# Shaping a nanobody against a PemK/MazF family toxin

The starting design is a 116-residue nanobody that meets its target with all three CDR loops and part of its framework. The target is a PemK/MazF family toxin from a type II toxin-antitoxin system of Verrucomicrobiota.

Target sequence: MKPWDIYTYEFEGAGAHPAVIVSHPDRVAKADWINVLLCTTQRANRPPKETEVRLNGADGLDWETLCRCDALWLVEKSKLKGKRGTVAQVRRRQIVNKINAAMGWKLV

Starting nanobody: EVQLVESGGGLVQPGRSLTLSCAASGFTISDYYMGWYRQAPGKQRELVAAIEGDDTSYADSVKGRFTISRDNAKNSIYLQMNSLRPEDTALYYCAAHDEKKYQSYWGQGTQVTVSS

A model of the two together, with the target as the first chain:
């Protein structure tokens, strides 16, 4: 289990969804609780929001999926199930930039 | 048992039309995201058209030429493909997506070849 891996997680109130691991490698290796981004199905008549990155078969997701970069969750690592894939290298910078934008962080 | 069975593929000349059909069994299609994907040799599988309830969406490359439709009584979806081009040549898959389980089901595919 590494950063950028995509697992399935049972989100309370939302059900089973893809979860993109975004914690530092050391935290992923050592901690019981890690950070993930919630992903949801791409729906008809709903264009991706500015805080979302589209994932697809290149990332190991069969259906078009929205990685919600403002939906940061702290989850129990032992409850991540069924590896689905890994975020393609080309998308990782987009995701990092959108996380930073969603948090409002600025370089000082 | 969930099954999706595609039919209607074939070899056609450019500019002609085809209708693809997908018969579903083991579930009710009105409860699912349904769609058509295609995969050309050496390329990734891509979403062509999707339908959920009355809402439809299309890939930019097929918009205005292809129409997805649903018949709940026959538990089937269709893809009307007009003004076919050689770049539409691909294996076409019917797909169903269960958002609650985040799981997709796929047919075996039907080949569409557009060539002079």

Numbering runs sequentially along each chain. The binder's Y33, Y37, A95 and H97 gather around target W63, while its E52 and E99 form salt bridges with target R43. In CDR3, Y102 lies against a target patch that includes P18, T41 and R84.

All structures and binding effects here are computed, not measured. Each variant is compared with the parent sequence, the best design up to that point.

## 1. E52D and S104T

What happens when E52 in CDR2, paired with target R43, is shortened, and S104 in CDR3, which grazes target D62 and W63, gains a methyl group?

The variant is predicted to bind better and becomes the parent sequence. T104 packs against both target residues and hydrogen-bonds to D62. This may outweigh the loss of the salt bridge at 52 and of binder Y37's bond to the target E64 backbone, though neither change is isolated.

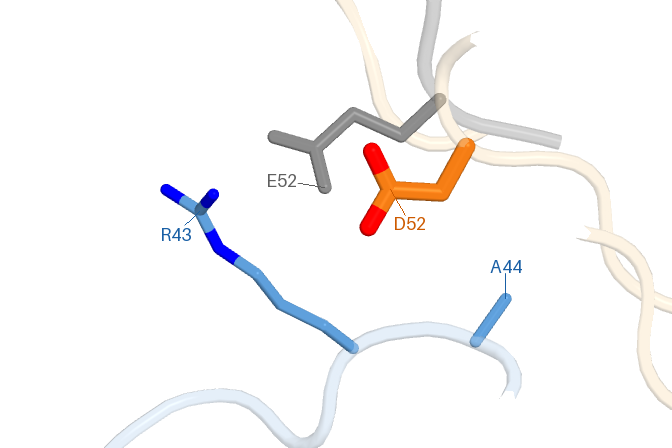
E52D beside target R43 and A44, with the old side chain gray, the new one orange and target residues blue. Dashes in these pictures mark polar contacts in a single prediction; some don't hold up in repeat predictions, and the text doesn't count them.

## 2. H97F and E99L

In CDR3, H97 hydrogen-bonds to target T41 and touches target W63, while E99 rests against the same threonine. Can both become hydrophobic?

The pair is predicted to impair binding severely, and no reliable placement emerges. Removing polar groups beside the threonine's hydroxyl may be costly.

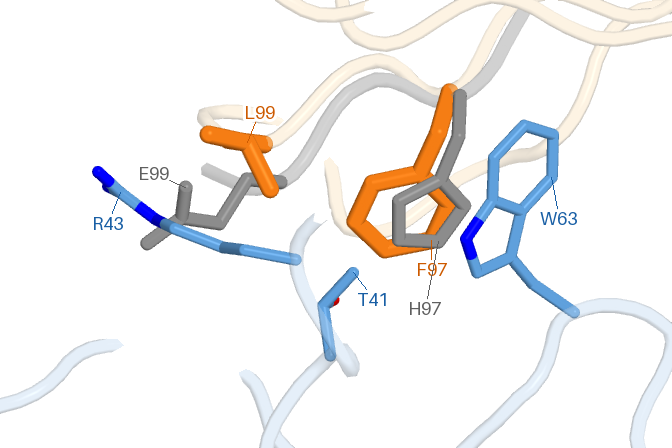
H97F and E99L overlaid on the parent pose, near target T41, R43 and W63.

## 3. H97Y, E99L and Y102H

Binder H97 and E99 touch target T41, and Y102 hydrogen-bonds to target T65 and R84. What if they become tyrosine, leucine and histidine?

The modelled interface deteriorates sharply. The binder's position is uncertain, so the loss cannot be traced to one change.

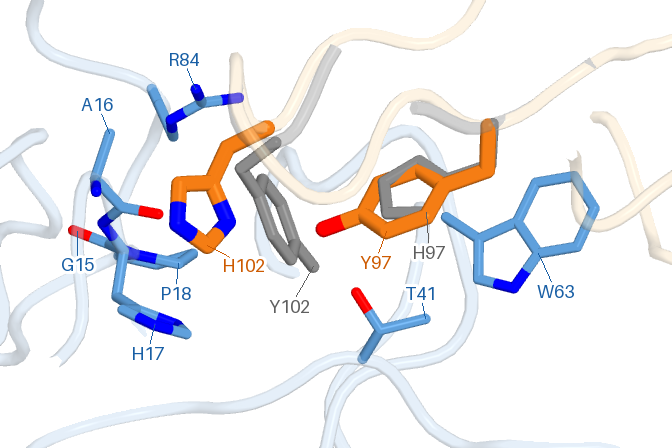
H97Y and Y102H overlaid on the parent pose, near target P18, T41, W63 and R84.

## 4. D52M

Binder D52 only brushes target R43 and A44. How does a flexible, nonpolar methionine fare there?

It is predicted to bind worse. M52 finds no lasting contact and binder D55 leaves target A44, although binder T56 gains a backbone hydrogen bond to target N45. A short, polar side chain probably suits this loop better.

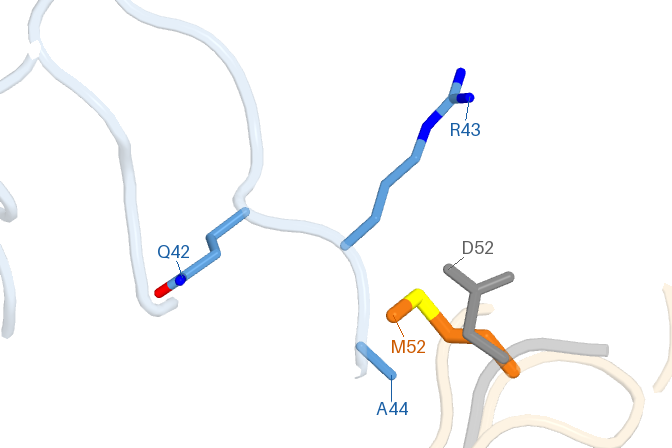
D52M beside target Q42, R43 and A44.

## 5. Y102N

The binder's Y102 packs against target P18, T41, T65 and R84. Can a small amide take the ring's place?

This single change is predicted to impair binding greatly, leaving no dependable pose. Asparagine can form hydrogen bonds, but probably cannot cover the surface that the ring spans.

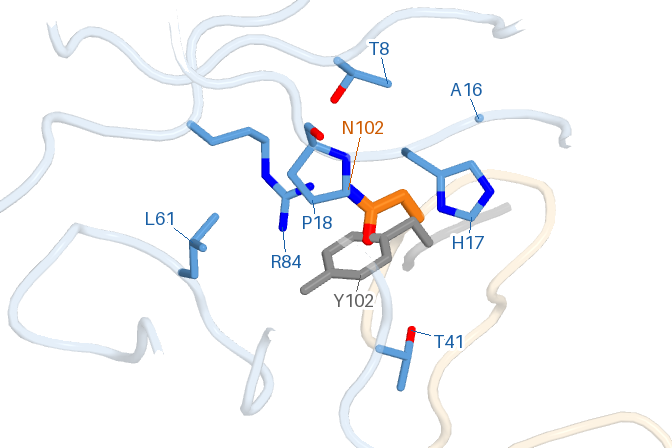
Y102N with target H17, P18, T41 and R84.

## 6. Y33H, D55T and T104R

Y33 in CDR1 touches target T41, R43 and W63, D55 in CDR2 meets target A44 and N45, and T104 bonds to target D62. What comes of histidine, threonine and arginine at these sites?

The variant is predicted to bind far worse. With three contact sites altered and no trustworthy pose, the cause stays unresolved.

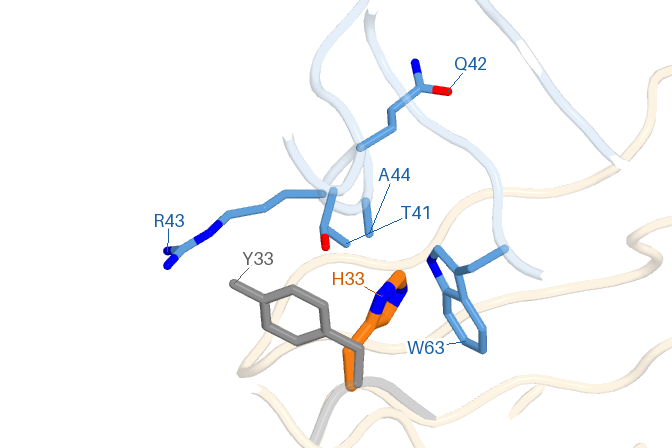
Y33H overlaid on the parent pose, near target T41, R43 and W63.

## 7. Y33P and S57R

Binder Y33 hydrogen-bonds to target R43, and S57 in CDR2 rests on target A44. What do proline and arginine do in their places?

The modelled interface deteriorates. P33 still touches target R43 and W63 but lacks the hydrogen bond. R57 forms a salt bridge with target E64, yet also approaches target R54, so repulsion between positive charges may contribute.

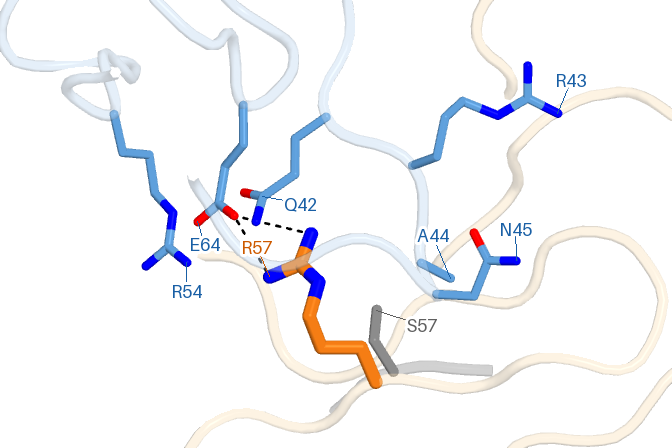
S57R among target Q42, A44, R54 and E64.

## 8. D52Y and Y102V

Suppose binder D52, at the edge of target R43 and A44, gains a ring, while Y102 trades its ring on the target's P18 patch for valine. What follows?

Predicted binding is much worse, with no convincing placement. Losing the ring at 102 is a plausible cause, as in variant 5, though bulk at 52 may add to it.

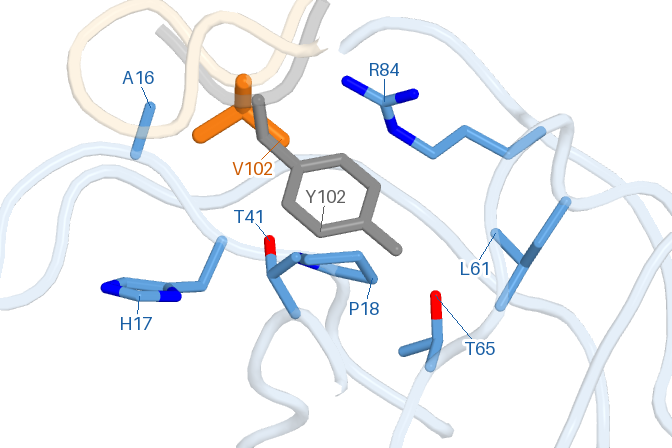
Y102V overlaid on the parent pose, near target P18, T41, T65 and R84.

## 9. I29V, Y33P and Y102W

I29 in CDR1 has no stable target contact, Y33 touches target T41, R43 and W63, and Y102 covers the target's P18 patch. How do valine, proline and tryptophan compare?

Together they are predicted to improve binding, and all three enter the parent sequence. W102 keeps the tyrosine's packing partners and adds target H17 and T40, though the bond to target T65 goes. P33 touches only target W63, and binder E99 takes over from H97 in bonding to target T41. The larger ring is a likely contributor, but no variant tests it alone.

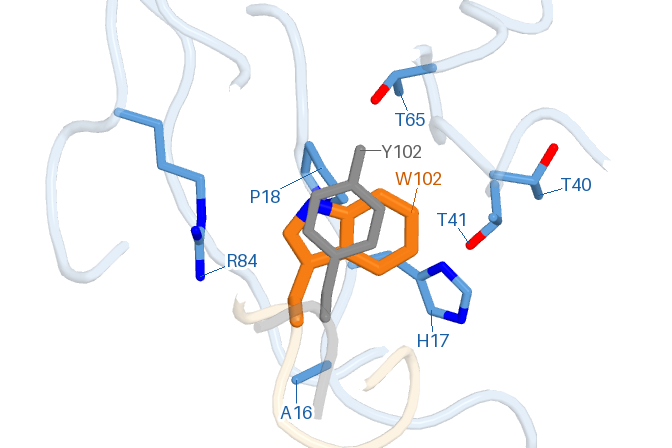
Y102W against target H17, P18, T40, T41, T65 and R84.

## 10. H97V and E99W

Binder H97 lies against target T41 and W63, while E99 now bonds to target T41 and pairs with target R43. Can valine and tryptophan serve instead?

The modelled interface deteriorates badly, and the pose becomes unreliable. Tryptophan cannot supply the salt bridge, and valine may be too short to reproduce the histidine's packing.

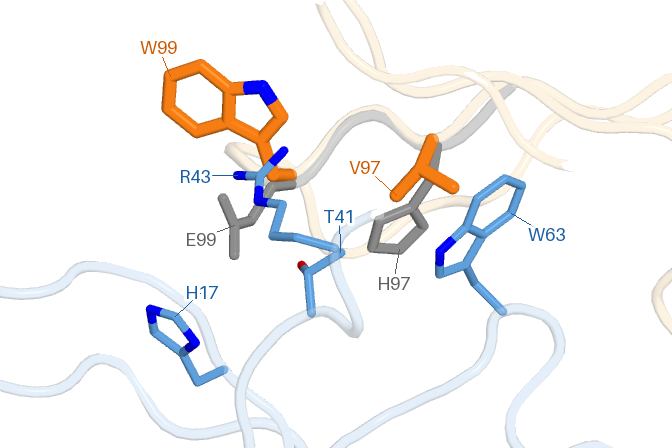
H97V and E99W overlaid on the parent pose, near target T41, R43 and W63.

## 11. G35I and E99K

G35 in CDR1 lightly contacts target W63, and binder E99 pairs with target R43. What if the first becomes bulky and the second reverses its charge?

The changes are predicted to impair binding heavily. No clear pose remains, but lysine could repel the arginine, and isoleucine could crowd the tryptophan.

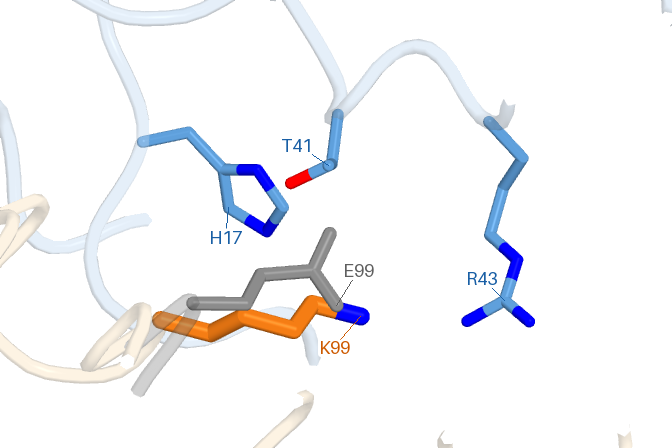
E99K near target H17, T41 and R43.

## 12. H97W and K101Q

In CDR3, H97 contacts target T41 and W63, while K101 skims target R84. What is the effect of a larger ring at 97 and a neutral amide at 101?

This variant is predicted to bind much worse and cannot be placed with confidence. Tryptophan may not fit the histidine's space, although the glutamine's role is unknown.

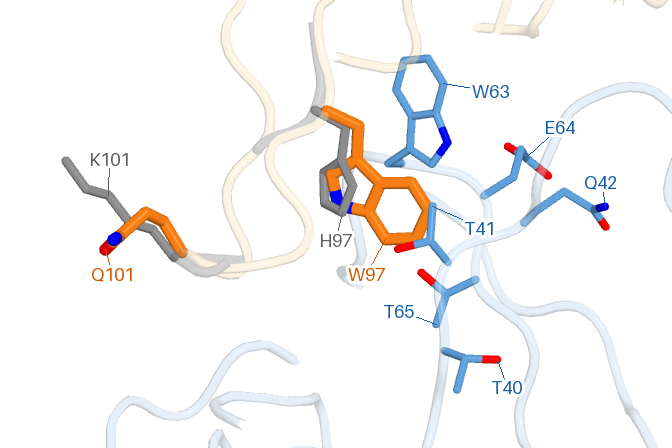
H97W and K101Q overlaid on the parent pose, near target T41, W63 and T65.

## 13. W102N and T104F

Binder W102 spans the target's P18 patch, and T104 touches target D62. Can the loop give up a ring at 102 and take one at 104?

Predicted binding falls steeply, with no settled pose. The result echoes variant 5 and suggests that a nearby ring cannot stand in for the one at 102.

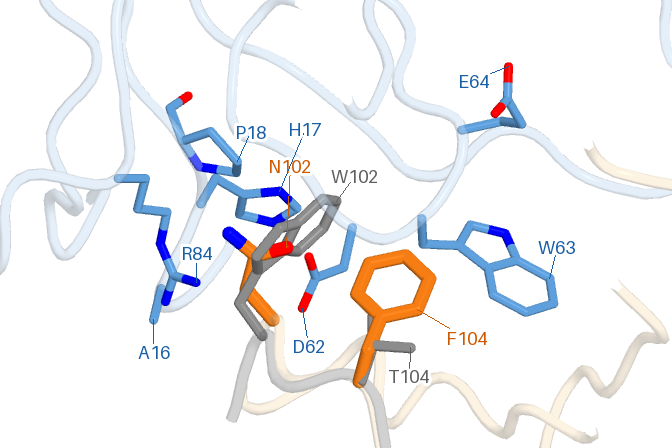
W102N and T104F overlaid on the parent pose, near target P18, D62, W63 and R84.

## 14. D55G

Binder D55 packs against target A44 and N45. What happens when its side chain is removed?

The modelled interface improves, and G55 joins the parent sequence. Glycine makes only faint contact, but binder D52 now hydrogen-bonds to the target A44 backbone, giving up a salt bridge to target R43 that it had in the parent. Glycine's flexibility may let CDR2 settle more comfortably against this loop.

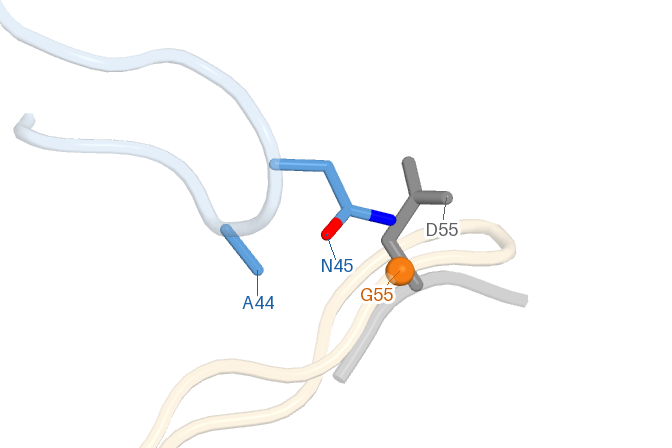
D55G beside target A44 and N45.

## 15. A50V and G55S

In CDR2, A50 and G55 both just reach target A44. How does enlarging each a little affect the fit?

The variant is predicted to bind far worse. V50 gains packing with target W63 and S55 with target A44, but binder D52 loses its hold on that alanine and returns to target R43. The added bulk may displace the loop, at a cost the new contacts cannot repay.

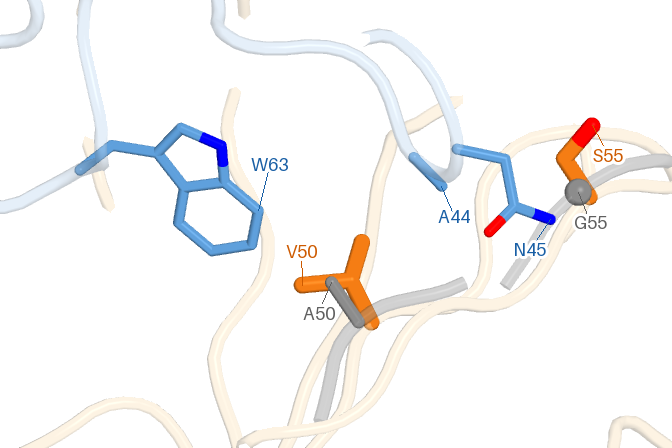
A50V and G55S with target A44, N45 and W63.

## 16. A95Y, H97T and E99N

Binder A95 and H97 both contact target W63, while E99 engages target T41 and R43. What if this CDR3 trio becomes tyrosine, threonine and asparagine?

The modelled interface deteriorates greatly, and no credible pose results. Crowding at 95, reduced packing at 97 and the missing charge at 99 are all possible causes.

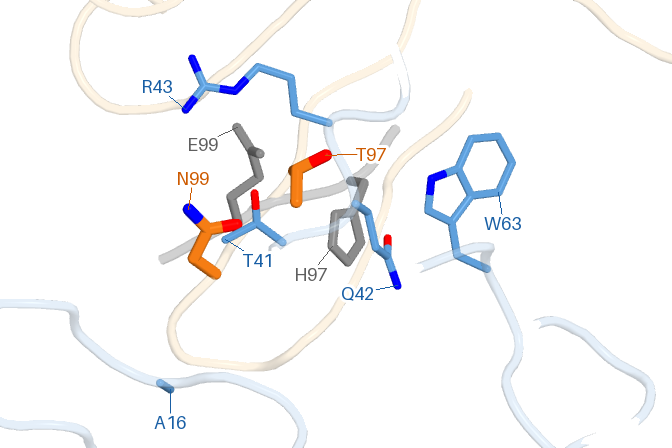
H97T and E99N near target T41, R43 and W63.

## 17. P33Y, W102D and T104A

Binder P33 touches target W63, W102 covers the target's P18 patch, and T104 meets target D62. What does restoring Y33 do alongside aspartate at 102 and alanine at 104?

The combination is predicted to impair binding severely, leaving the placement uncertain. Earlier parents carry Y33, so suspicion falls mainly on the lost ring at 102, perhaps with lost packing at 104.

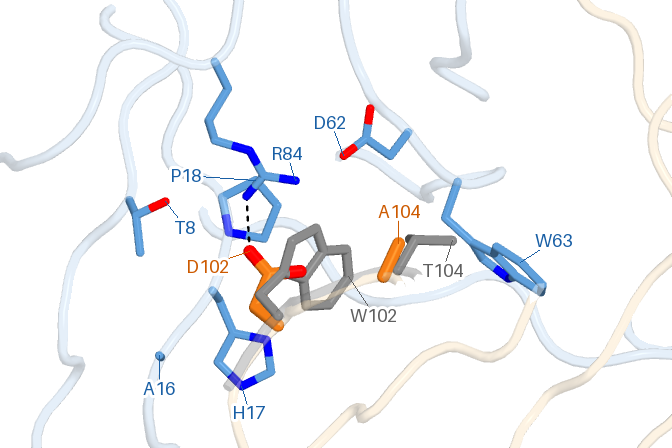
W102D and T104A near target P18, D62, W63 and R84.

## 18. D52E

Binder D52 packs against target R43 and A44 and bonds to the latter's backbone. Does one extra methylene, restoring the original glutamate, matter?

The variant is predicted to bind much worse. E52 forms a salt bridge with target R43 but loses both packing and hydrogen bond at target A44. Since the charge is unchanged, side-chain length probably decides the fit in this parent.

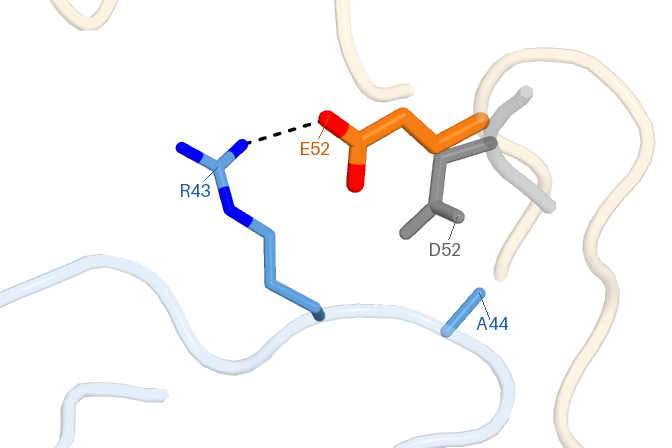
D52E beside target R43 and A44.

## What this target wants from a binder

The best design is variant 14, carrying I29V, Y33P, E52D, D55G, Y102W and S104T. It is predicted to bind far better than the starting design, with moderate confidence in the modelled interface.

Final nanobody: EVQLVESGGGLVQPGRSLTLSCAASGFTVSDYPMGWYRQAPGKQRELVAAIDGDGTSYADSVKGRFTISRDNAKNSIYLQMNSLRPEDTALYYCAAHDEKKWQTYWGQGTQVTVSS

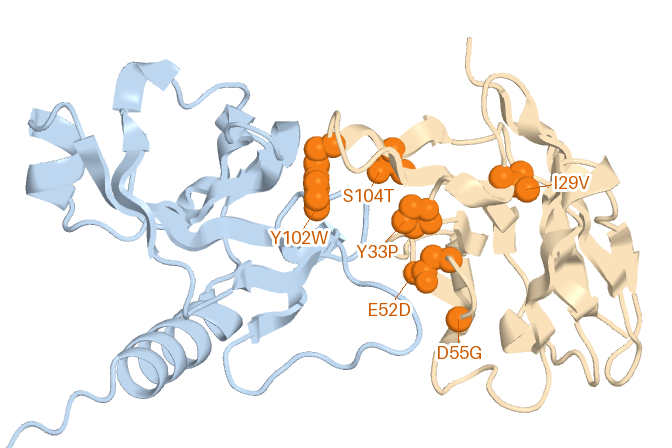
The final complex, with the target pale blue, the binder pale orange and side chains that differ from the start as orange spheres.

The predictions favor a large aromatic residue at binder position 102, spread over the target surface around H17, P18, T41 and R84. Tyrosine and tryptophan both serve, whereas every variant with something smaller is predicted to bind far worse.

Around target W63, they favor keeping binder A95 and H97, with P33 and Y37 alongside, while T104 and W106 rest on target D62. Binder E99 offers a hydrogen bond to target T41 and a negative charge to target R43. All variants altering 97 or 99 fare poorly, though each carries other changes too.

Along the target's R43 to N45 loop, the predictions favor a compact CDR2, with aspartate at 52 reaching the target backbone and glycine at 55. They argue against longer side chains at 52 and, less directly, against added bulk at 50 and 55 or a positive charge near target R54. An extra salt bridge is no guarantee of better predicted binding, especially when it costs the bond to the target A44 backbone.